# Fitting a nanobody to an MPN-family protein

The site on this Mov34/MPN/PAD-1 family protein from Actinomycetes posed a problem of mixed chemistry. Helices and a short strand presented leucines, alanines and tyrosines, with arginines on one helix and acidic residues on another. A binder had to cover nonpolar surface while accommodating charges of both signs.

Target sequence: MTAPRRPQLSLTQQAHNALRAYARASRRCEYGGVLVGYRTQNGLHIEDALLVPDHTAARTHYLRRGRDATTVLAEYLDLQSDPVIGYVGEWHTHPAPAPPSAIDHAAMRLMSSKNKRPVALVVAALELNHRDIQLYAMLSTPGSLPRRLLGRYNDVLIDVASL

Starting nanobody (VHH, 123 residues): QVQLQESGGGLVQAGGSLRLSCAASERLSGIRVVGWFRQAPGREREFLAQILWRSGITYYAESVKDRTTISRDNAKNTVYLEMNNLNADDTGIYFCAASRKYGGLDPEGFQYWGQGTQVTVSS

Modelled complex:
């Protein structure tokens, strides 16, 4: 009947505010971490963005999925009463307006192949006013042959939920 | 309501160390994060460090990470800040803050604030 809808990525005001705070704090370096929320029929809902410290200063996505990421996630979920909330992806900051890099795209493809469920990458890029952010988002879904073989990213619509 | 009280401020010699405490009026069992900020005269409030209350995982501002330690004692509902090799730029009011939400790094992410303690670094 109609063309498939584009996947949607929504986030709470709290998640948006957290990403903005992280980007403003990261003028000289990248911060990063994990996203928590739940999957929807047409995408993902992001409840919160959790900061994971970088112990080795390495810039690979391996560090975002290390021991500290597991501990931060477990601590958050232990205080969370809603059982549908879980890991839905990763985030990091850019100190200037810049979309996800080629390295980010490659890491998302690897994560998609390892996960059997959709995962998101959100990049929070600090705007030139050093106050506001631009969000770039990618959604990786397993089994989408044209998307995965072309190395292209899903376009996502980002909605910020009101409190 | 969680009330926070900083202590340990005062006059410190350049090259010396700062050791602050932040005591909470009640259990911090629902608190996700506790952090330290400072405000120099005429400046915005600056993030220094934070600690996840339950796990003890720490985060540091890049400008101070090589000389700063944040720690906590869950049994005493107390968070500590130690900073070494102080200089005049470290002069300011130091604030302890906490949140039941996961916000971190930015003053807007913290719900509860202490009154602050003055630290003055002399040459």
């Amino acid at each position: 009947m109609t063309a498939p809808r584009r996947p949607q990525l929504s986030l709470t005001q709290q998640a948006h505010n957290a990403l903005r705070a992280y980007a403003r704090a990261s003028r000289r370096c990248e911060y990063g971490g994990v996203l928590v929320g739940y999957r929807t029929q047409n995408g993902l809902h992001i409840e919160d963005a959790l900061l994971v410290p970088d112990h080795t200063a390495a810039r690979t996505h391996y560090l975002r999925r290390g021991r500290d990421a597991t501990t931060v996630l477990a601590e958050y979920l232990d205080l969370q009463s809603d059982p549908v909330i879980g890991y839905v992806g990763e985030w990091h900051t850019h100190p200037a307006p810049a979309p996800p890099s080629a390295i980010d795209h490659a890491a998302m493809r690897l994560m998609s192949s390892k996960n059997k469920r959709p995962v998101a990458l959100v990049v929070a890029a600090l705007e030139l006013n050093h106050r506001d952010i631009q969000l770039y988002a990618m959604l990786s879904t397993p089994g989408s042959l044209p998307r995965r073989l072309l190395g292209r990213y899903n376009d996502v619509l980002i909605d910020v939920a009101s409190l | 309501q969680v009330q926070l009280q900083e202590s340990g401020g005062g006059l410190v010699q350049a090259g010396g160390s700062l050791r602050l405490s932040c005591a909470a009026s009640e259990r911090l069992s629902g608190i996700r994060v506790v952090g330290w900020f400072r405000q120099a005269p005429g400046r915005e409030r600056e993030f220094l460090a934070q600690i996840l209350w339950r796990s003890g995982i720490t985060y540091y501002a890049e400008s101070v990470k090589d000389r700063t330690t944040i720690s906590r004692d869950n049994a005493k509902n107390t968070v500590y800040l130690e900073m070494n090799n102080l200089n005049a730029d470290d002069t300011g009011i130091y604030f302890c803050a906490a949140s039941r939400k996961y916000g971190g790094l930015d003053p807007e992410g913290f719900q509860y604030w202490g009154q602050g303690t003055q630290v003055t670094v002399s040459s």

Residues are numbered sequentially along each chain, without an antibody numbering scheme. All structures were computed, and every verdict on binding reflects the predicted quality of the interface, untested by experiment. In each trial, a script made one or two swaps in the baseline, the best design up to that point.

## Trial 1: Y102D

Binder Tyr102, in CDR3, lay against target Leu50, Leu51 and Tyr76 and made hydrogen bonds with Gln14 and the Leu51 backbone. With aspartate there, the design performed about the same in silico, and the baseline stood.

Asp102 kept both hydrogen bonds and the Leu50 contact, and added a bond to target Tyr22. Binder Lys101 gained a salt bridge to target Glu47, while binder Asp106 lost one to Arg24. New polar contacts may have offset the lost packing.

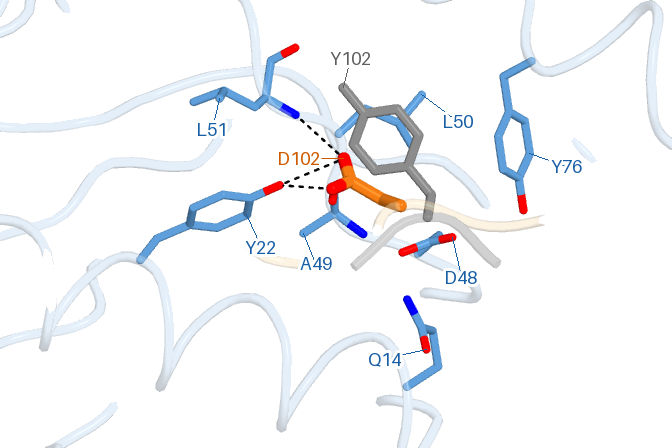
Y102D is shown near target Gln14, Tyr22, Leu50, Leu51 and Tyr76, with the old side chain gray, the new one orange and target residues blue. The close-ups each come from a single predicted structure, whose polar contacts are dashed; the discussion ignores those that don't recur across predictions.

## Trial 2: G109T

Gly109 of the binder's CDR3 had no steady contact with the target. Its replacement by threonine was favored by the calculation and entered the baseline.

Thr109 only grazed target Ala21, and binder Arg32 and Tyr102 actually lost contacts, so the contacts did not explain the gain. Threonine restricts the backbone more than glycine does and may have steadied the loop.

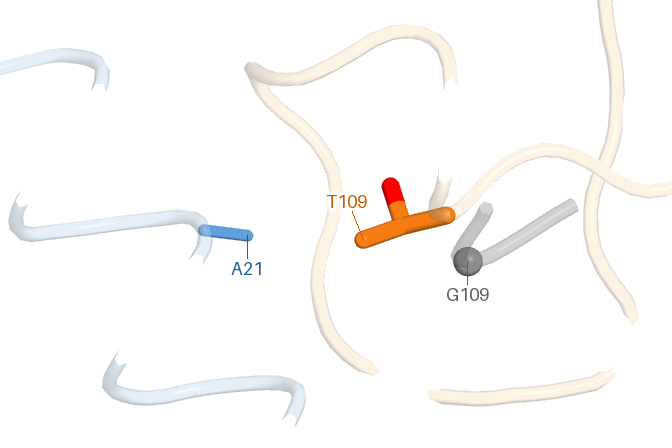
G109T is shown beside target Ala21.

## Trial 3: D106G

Binder Asp106, in CDR3, rested on target Ala21 and formed a salt bridge with Arg24. The calculation neither favored nor disfavored glycine in its place, so aspartate stayed.

Gly106 merely brushed Ala21, and the bridge from binder Glu108 to target Arg20 also disappeared. These exposed ion pairs apparently contributed little, perhaps because water competes well for surface charges.

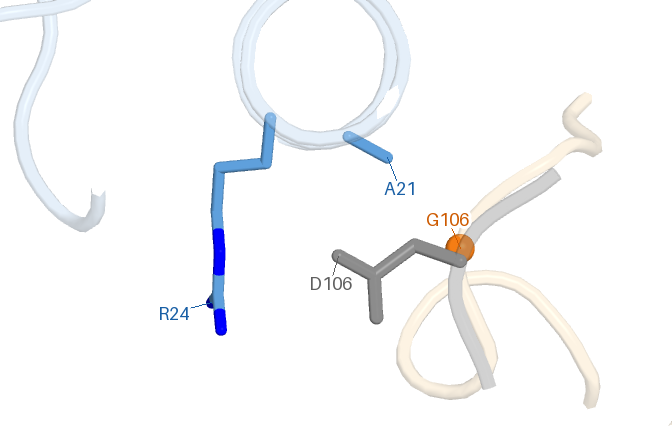
D106G is shown with target Ala21 and Arg24.

## Trial 4: T109D

Binder Thr109, in light contact with target Ala21, became aspartate. The variant was a far poorer predicted binder and was dropped.

No reliable pose emerged, leaving no contacts to examine. Another negative charge close to the binder's Asp106 and Glu108 may have disturbed the loop.

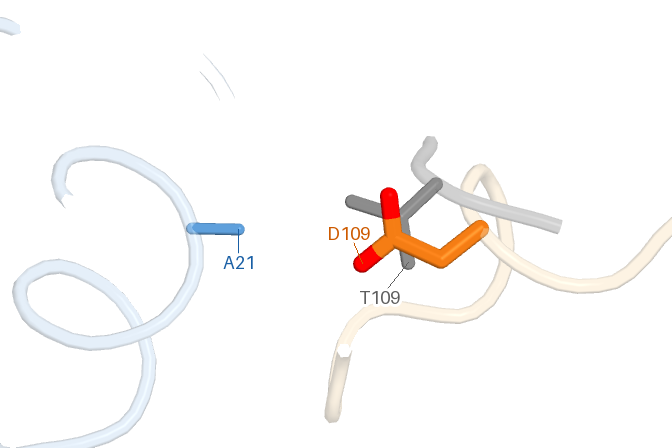
T109D is shown next to target Ala21.

## Trial 5: S55N

In CDR2, binder Ser55 hydrogen-bonded to target Glu75 through both backbone and side chain. The swap to asparagine underperformed in silico and was not kept.

Asn55 retained a side-chain bond to Glu75 and reached Thr71, but the backbone bond was gone. Neighboring binder Arg54 lost its own backbone bond to Glu75 and moved its salt bridge there from Asp78. Serine's small size probably let the loop close more snugly around the glutamate.

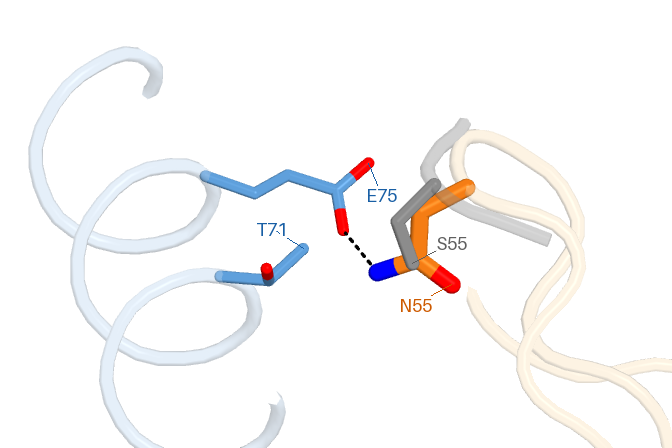
S55N is shown with target Thr71 and Glu75.

## Trial 6: R54E

Binder Arg54 lay along target Glu75 and Leu79, bonded to Glu75 through its backbone and paired with Asp78. The calculation disfavored reversing its charge with glutamate, and arginine remained.

Glu54 preserved the Glu75 contacts but lost Asp78 and Leu79. A carboxylate facing two acidic residues was probably repelled where arginine had been attracted.

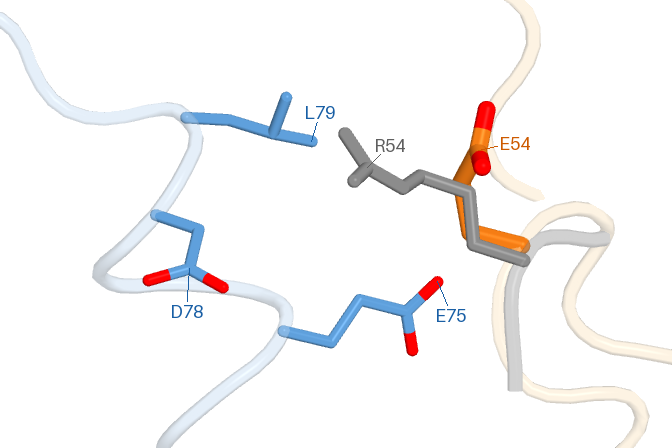
R54E is shown near target Glu75, Asp78 and Leu79.

## Trial 7: Y59K

The ring of binder Tyr59, in CDR2, covered target Tyr31, Leu51, Val52 and Pro53. Lysine there underperformed by a wide margin in silico and was discarded.

The model could not place this variant with confidence. A flexible, charged chain was presumably a poor substitute for a flat ring on this largely nonpolar patch.

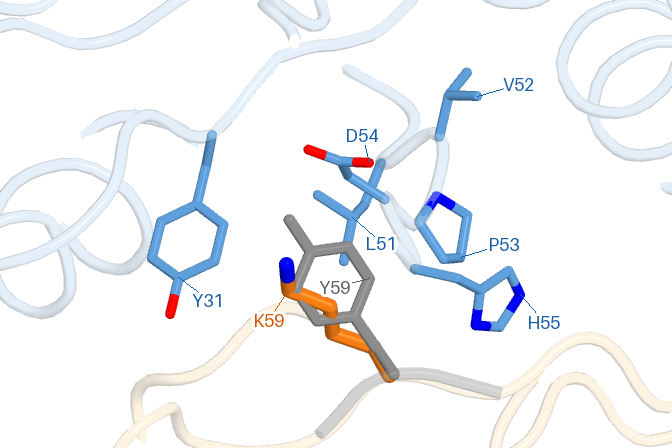
Y59K is shown against target Tyr31, Leu51, Val52 and Pro53.

## Trial 8: L52S

Binder Leu52, also in CDR2, made only glancing contact with target Val72 and Glu75. Serine was strongly disfavored by the calculation, so leucine stayed.

The complex had no dependable pose, a result out of proportion to such light contacts. Leucine may have supported the shape of CDR2 or shielded nearby interactions from water.

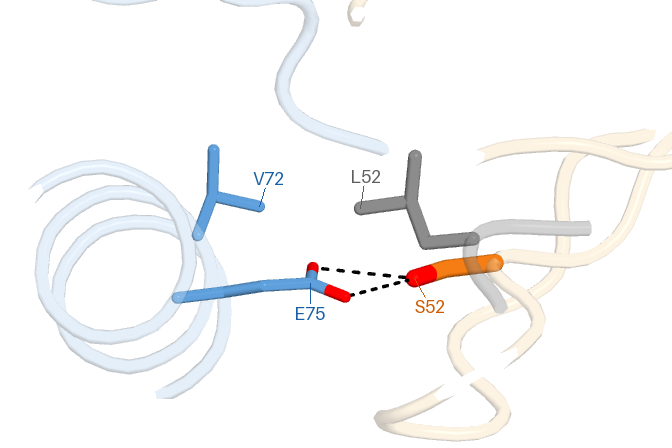
L52S is shown with target Val72 and Glu75.

## Trial 9: L105V

Binder Leu105, in CDR3, nestled among target Tyr22, Ala25, Tyr31 and Leu51. Shortening it to valine gave a much poorer predicted binder, which was set aside.

Its placement on the target was uncertain. Valine is also nonpolar, but it branches closer to the backbone and probably could not fill the hollow as leucine did.

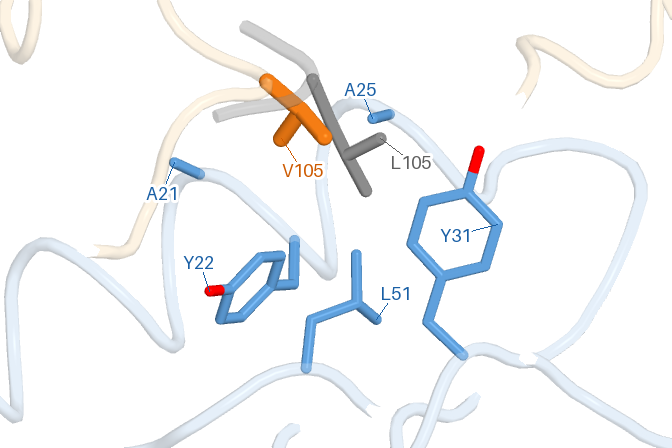
L105V is shown among target Tyr22, Ala25, Tyr31 and Leu51.

## Trial 10: G103F and T109Y

Binder Gly103 lightly touched target Tyr22, as Thr109 did Ala21, and these two CDR3 residues became phenylalanine and tyrosine, respectively. The pair underperformed in silico, leaving the baseline unchanged.

Phe103 met target Leu50 and Val72 and made a backbone hydrogen bond to Tyr22. Tyr109 lay on Asn17 and Ala21 and bonded to the Asn17 backbone. However, binder Lys101 left target Gln14, and Glu108 lost its bridge to Arg20. The added bulk may have displaced the loop, though neither swap could be blamed individually.

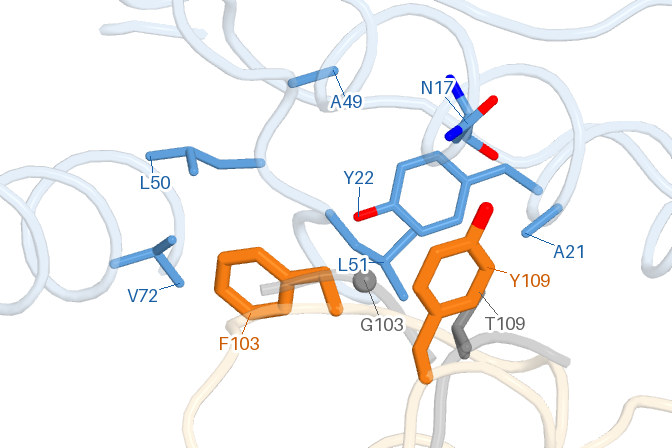
G103F and T109Y are shown with target Asn17, Ala21, Tyr22, Leu50 and Val72.

## Trial 11: I57F

Binder Ile57, in CDR2, sat against target Pro53 and Thr71. Phenylalanine made the design a poorer predicted binder and was not adopted.

The ring kept both contacts and added Asp68 and Val72, while binder Tyr102 gained a hydrogen bond to target Glu75. These additions did not account for the decline, although a rigid ring may have fitted less comfortably than isoleucine.

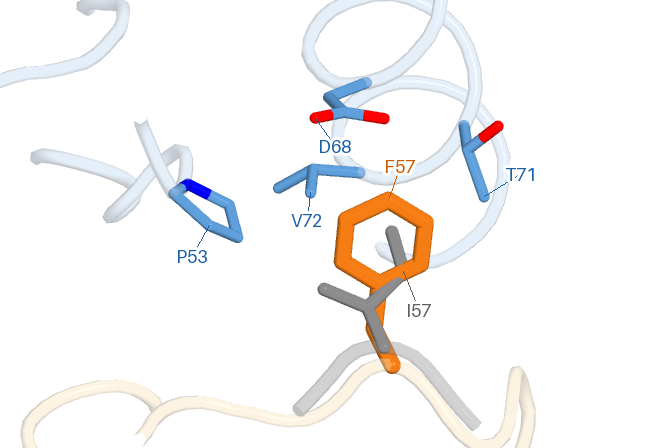
I57F is shown near target Pro53, Asp68, Thr71 and Val72.

## Trial 12: G104M

Binder Gly104, in CDR3, skimmed target Ala21 and Tyr22. With methionine there, the design outperformed the baseline in silico and replaced it.

Met104 settled against target Leu51, and binder Ile57 gained contact with Val72. The flexible, nonpolar side chain probably filled space that glycine had left open, adding cover to a leucine already touched by the binder's Tyr59 and Leu105.

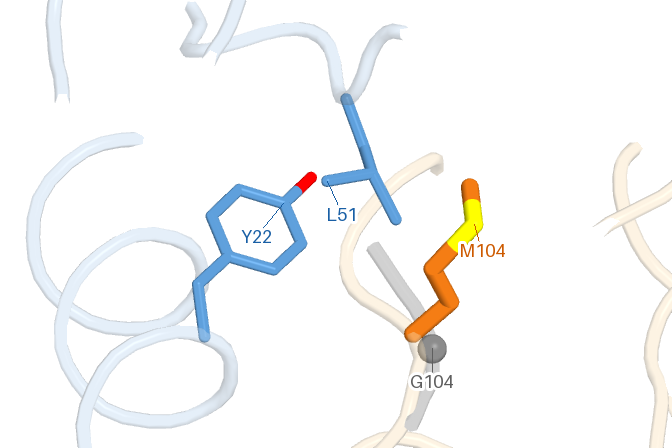
G104M is shown with target Tyr22 and Leu51.

## Trial 13: L105W and D106N

Binder Leu105, in its hollow by target Tyr22, Ala25, Tyr31 and Leu51, became tryptophan, while Asp106, touching Ala21 and paired with Arg24, became asparagine. The calculation heavily disfavored the combination, and neither swap was retained.

Trp105 touched the same residues as leucine, Asn106 made no lasting contact, and binder Ile57 lost target Val72. Since glycine had earlier been tolerated at 106, the oversized tryptophan was a plausible cause, but the trial did not separate the two.

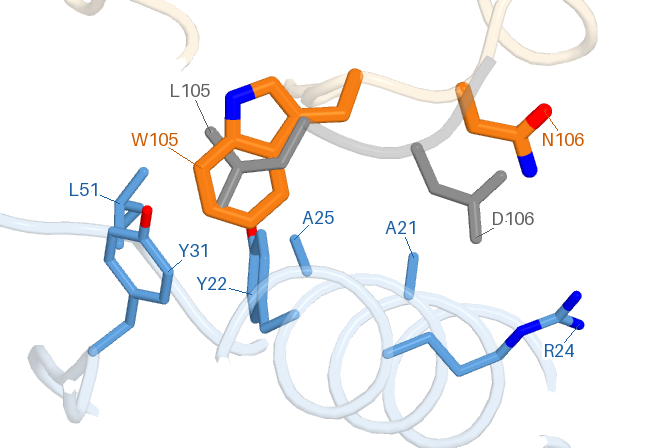
L105W and D106N are shown with target Ala21, Tyr22, Arg24, Ala25, Tyr31 and Leu51.

## Trial 14: L52V and D106P

Valine replaced binder Leu52, which leaned on target Glu75, and proline replaced Asp106, which contacted Ala21 and Arg24. This design fell far short of the baseline in silico and was abandoned.

No trustworthy pose was found. Valine may have given CDR2 too little support, or proline may have forced an unsuitable bend in CDR3.

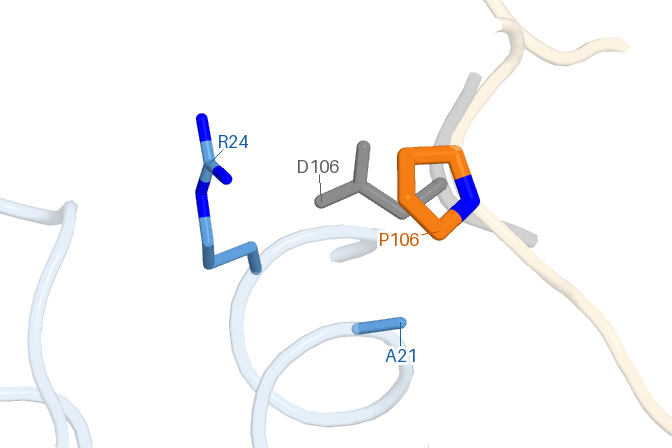
D106P is shown beside target Ala21 and Arg24.

## Trial 15: S55Y and K101Y

Binder Ser55, hydrogen-bonded to target Glu75, and Lys101, resting on Gln14 from CDR3, both became tyrosine. The result was a far poorer predicted binder, and the baseline held.

The calculation reached no convincing arrangement of the complex. Crowding at 55 would be consistent with the asparagine result, although Tyr101 could also have contributed.

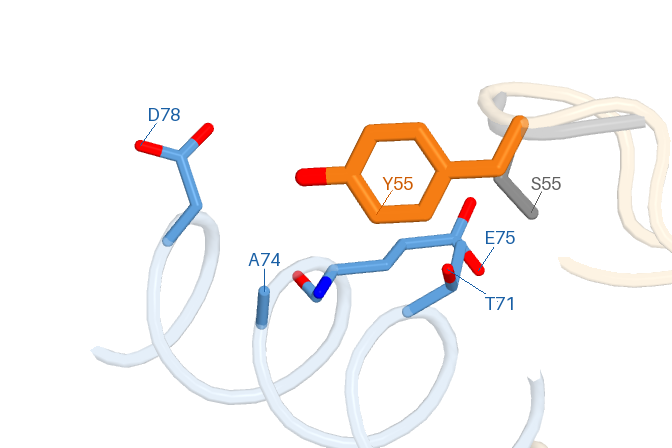
S55Y is shown near target Thr71, Ala74, Glu75 and Asp78, with the variant laid onto the earlier design's pose.

## Trial 16: D106E

Binder Asp106, lying against target Ala21 and Arg24 and salt-bridged to the latter, was lengthened to glutamate. The swap was strongly disfavored by the calculation and was not carried forward.

Glu106 kept the bridge and the Ala21 contact but no longer lay along Arg24. Binder Lys101 lost target Gln14, Tyr102 gained bonds to Gln14 and the Leu51 backbone, and Met104 reached Tyr22. These shifts hardly explained so large a decline. Given that glycine had been tolerated, extra length may have mattered more than charge.

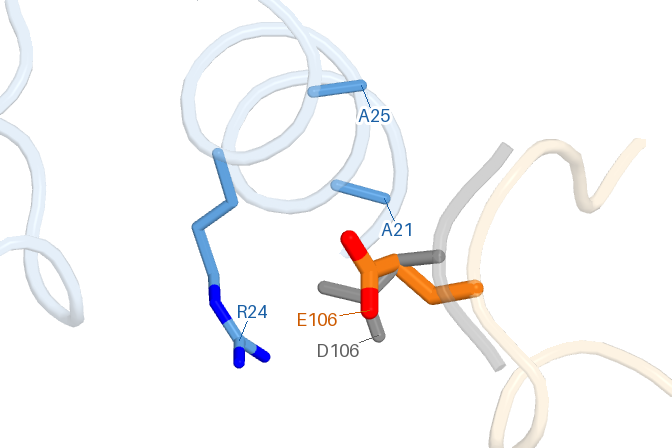
D106E is shown with target Ala21, Arg24 and Ala25.

## Trial 17: K101T and G103A

Binder Lys101, against target Gln14, became threonine, and Gly103, faintly touching Gln14, Ala18 and Tyr22, became alanine. Together they yielded a better predicted binder, which became the baseline.

Thr101 maintained the Gln14 contact and Ala103 fitted against Ala18, although binder Arg54 lost its backbone bond to target Glu75. A methyl group may have filled a small gap, and both swaps may have stiffened the loop, but their separate effects were unknown.

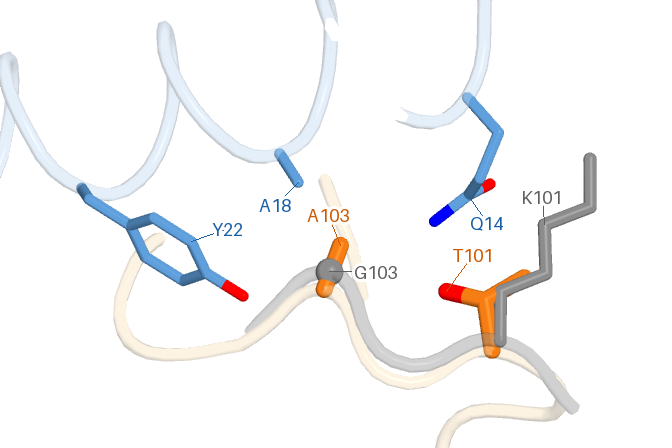
K101T and G103A are shown with target Gln14, Ala18 and Tyr22.

## The resulting design

The best design carried K101T, G103A, G104M and G109T, all in CDR3. It far outperformed the starting nanobody in silico, and its interface was predicted with confidence.

Final sequence: QVQLQESGGGLVQAGGSLRLSCAASERLSGIRVVGWFRQAPGREREFLAQILWRSGITYYAESVKDRTTISRDNAKNTVYLEMNNLNADDTGIYFCAASRTYAMLDPETFQYWGQGTQVTVSS

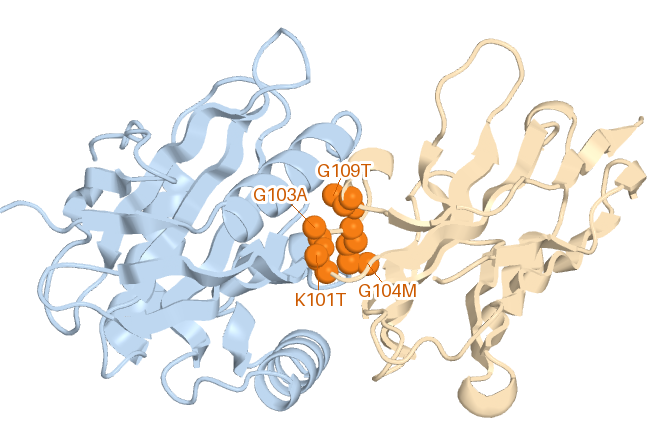
The final complex is shown with the target pale blue, the binder pale orange and the side chains that differ from the start as orange spheres.

## What the predictions favored at this site

The predictions favored close nonpolar cover around target Leu51, supplied by the binder's aromatic Tyr59, flexible Met104 and snugly fitting Leu105. In CDR2, they preferred leucine at 52 and isoleucine at 57, with a small Ser55 bonding to target Glu75 and a positive Arg54 facing Asp78.

In CDR3, modest side chains were favored: threonine at 109, and Thr101 with Ala103 as a pair. Position 102 tolerated tyrosine or aspartate, and 106 tolerated aspartate or glycine, so its salt bridge appeared dispensable.

The calculations argued against shrinking Leu52 or Leu105, enlarging Ser55, Ile57 or Asp106, placing lysine at 59 or an acid at 54 or 109, and adding aromatic rings at 103 and 109 together. Extra contacts alone did not make a better predicted binder.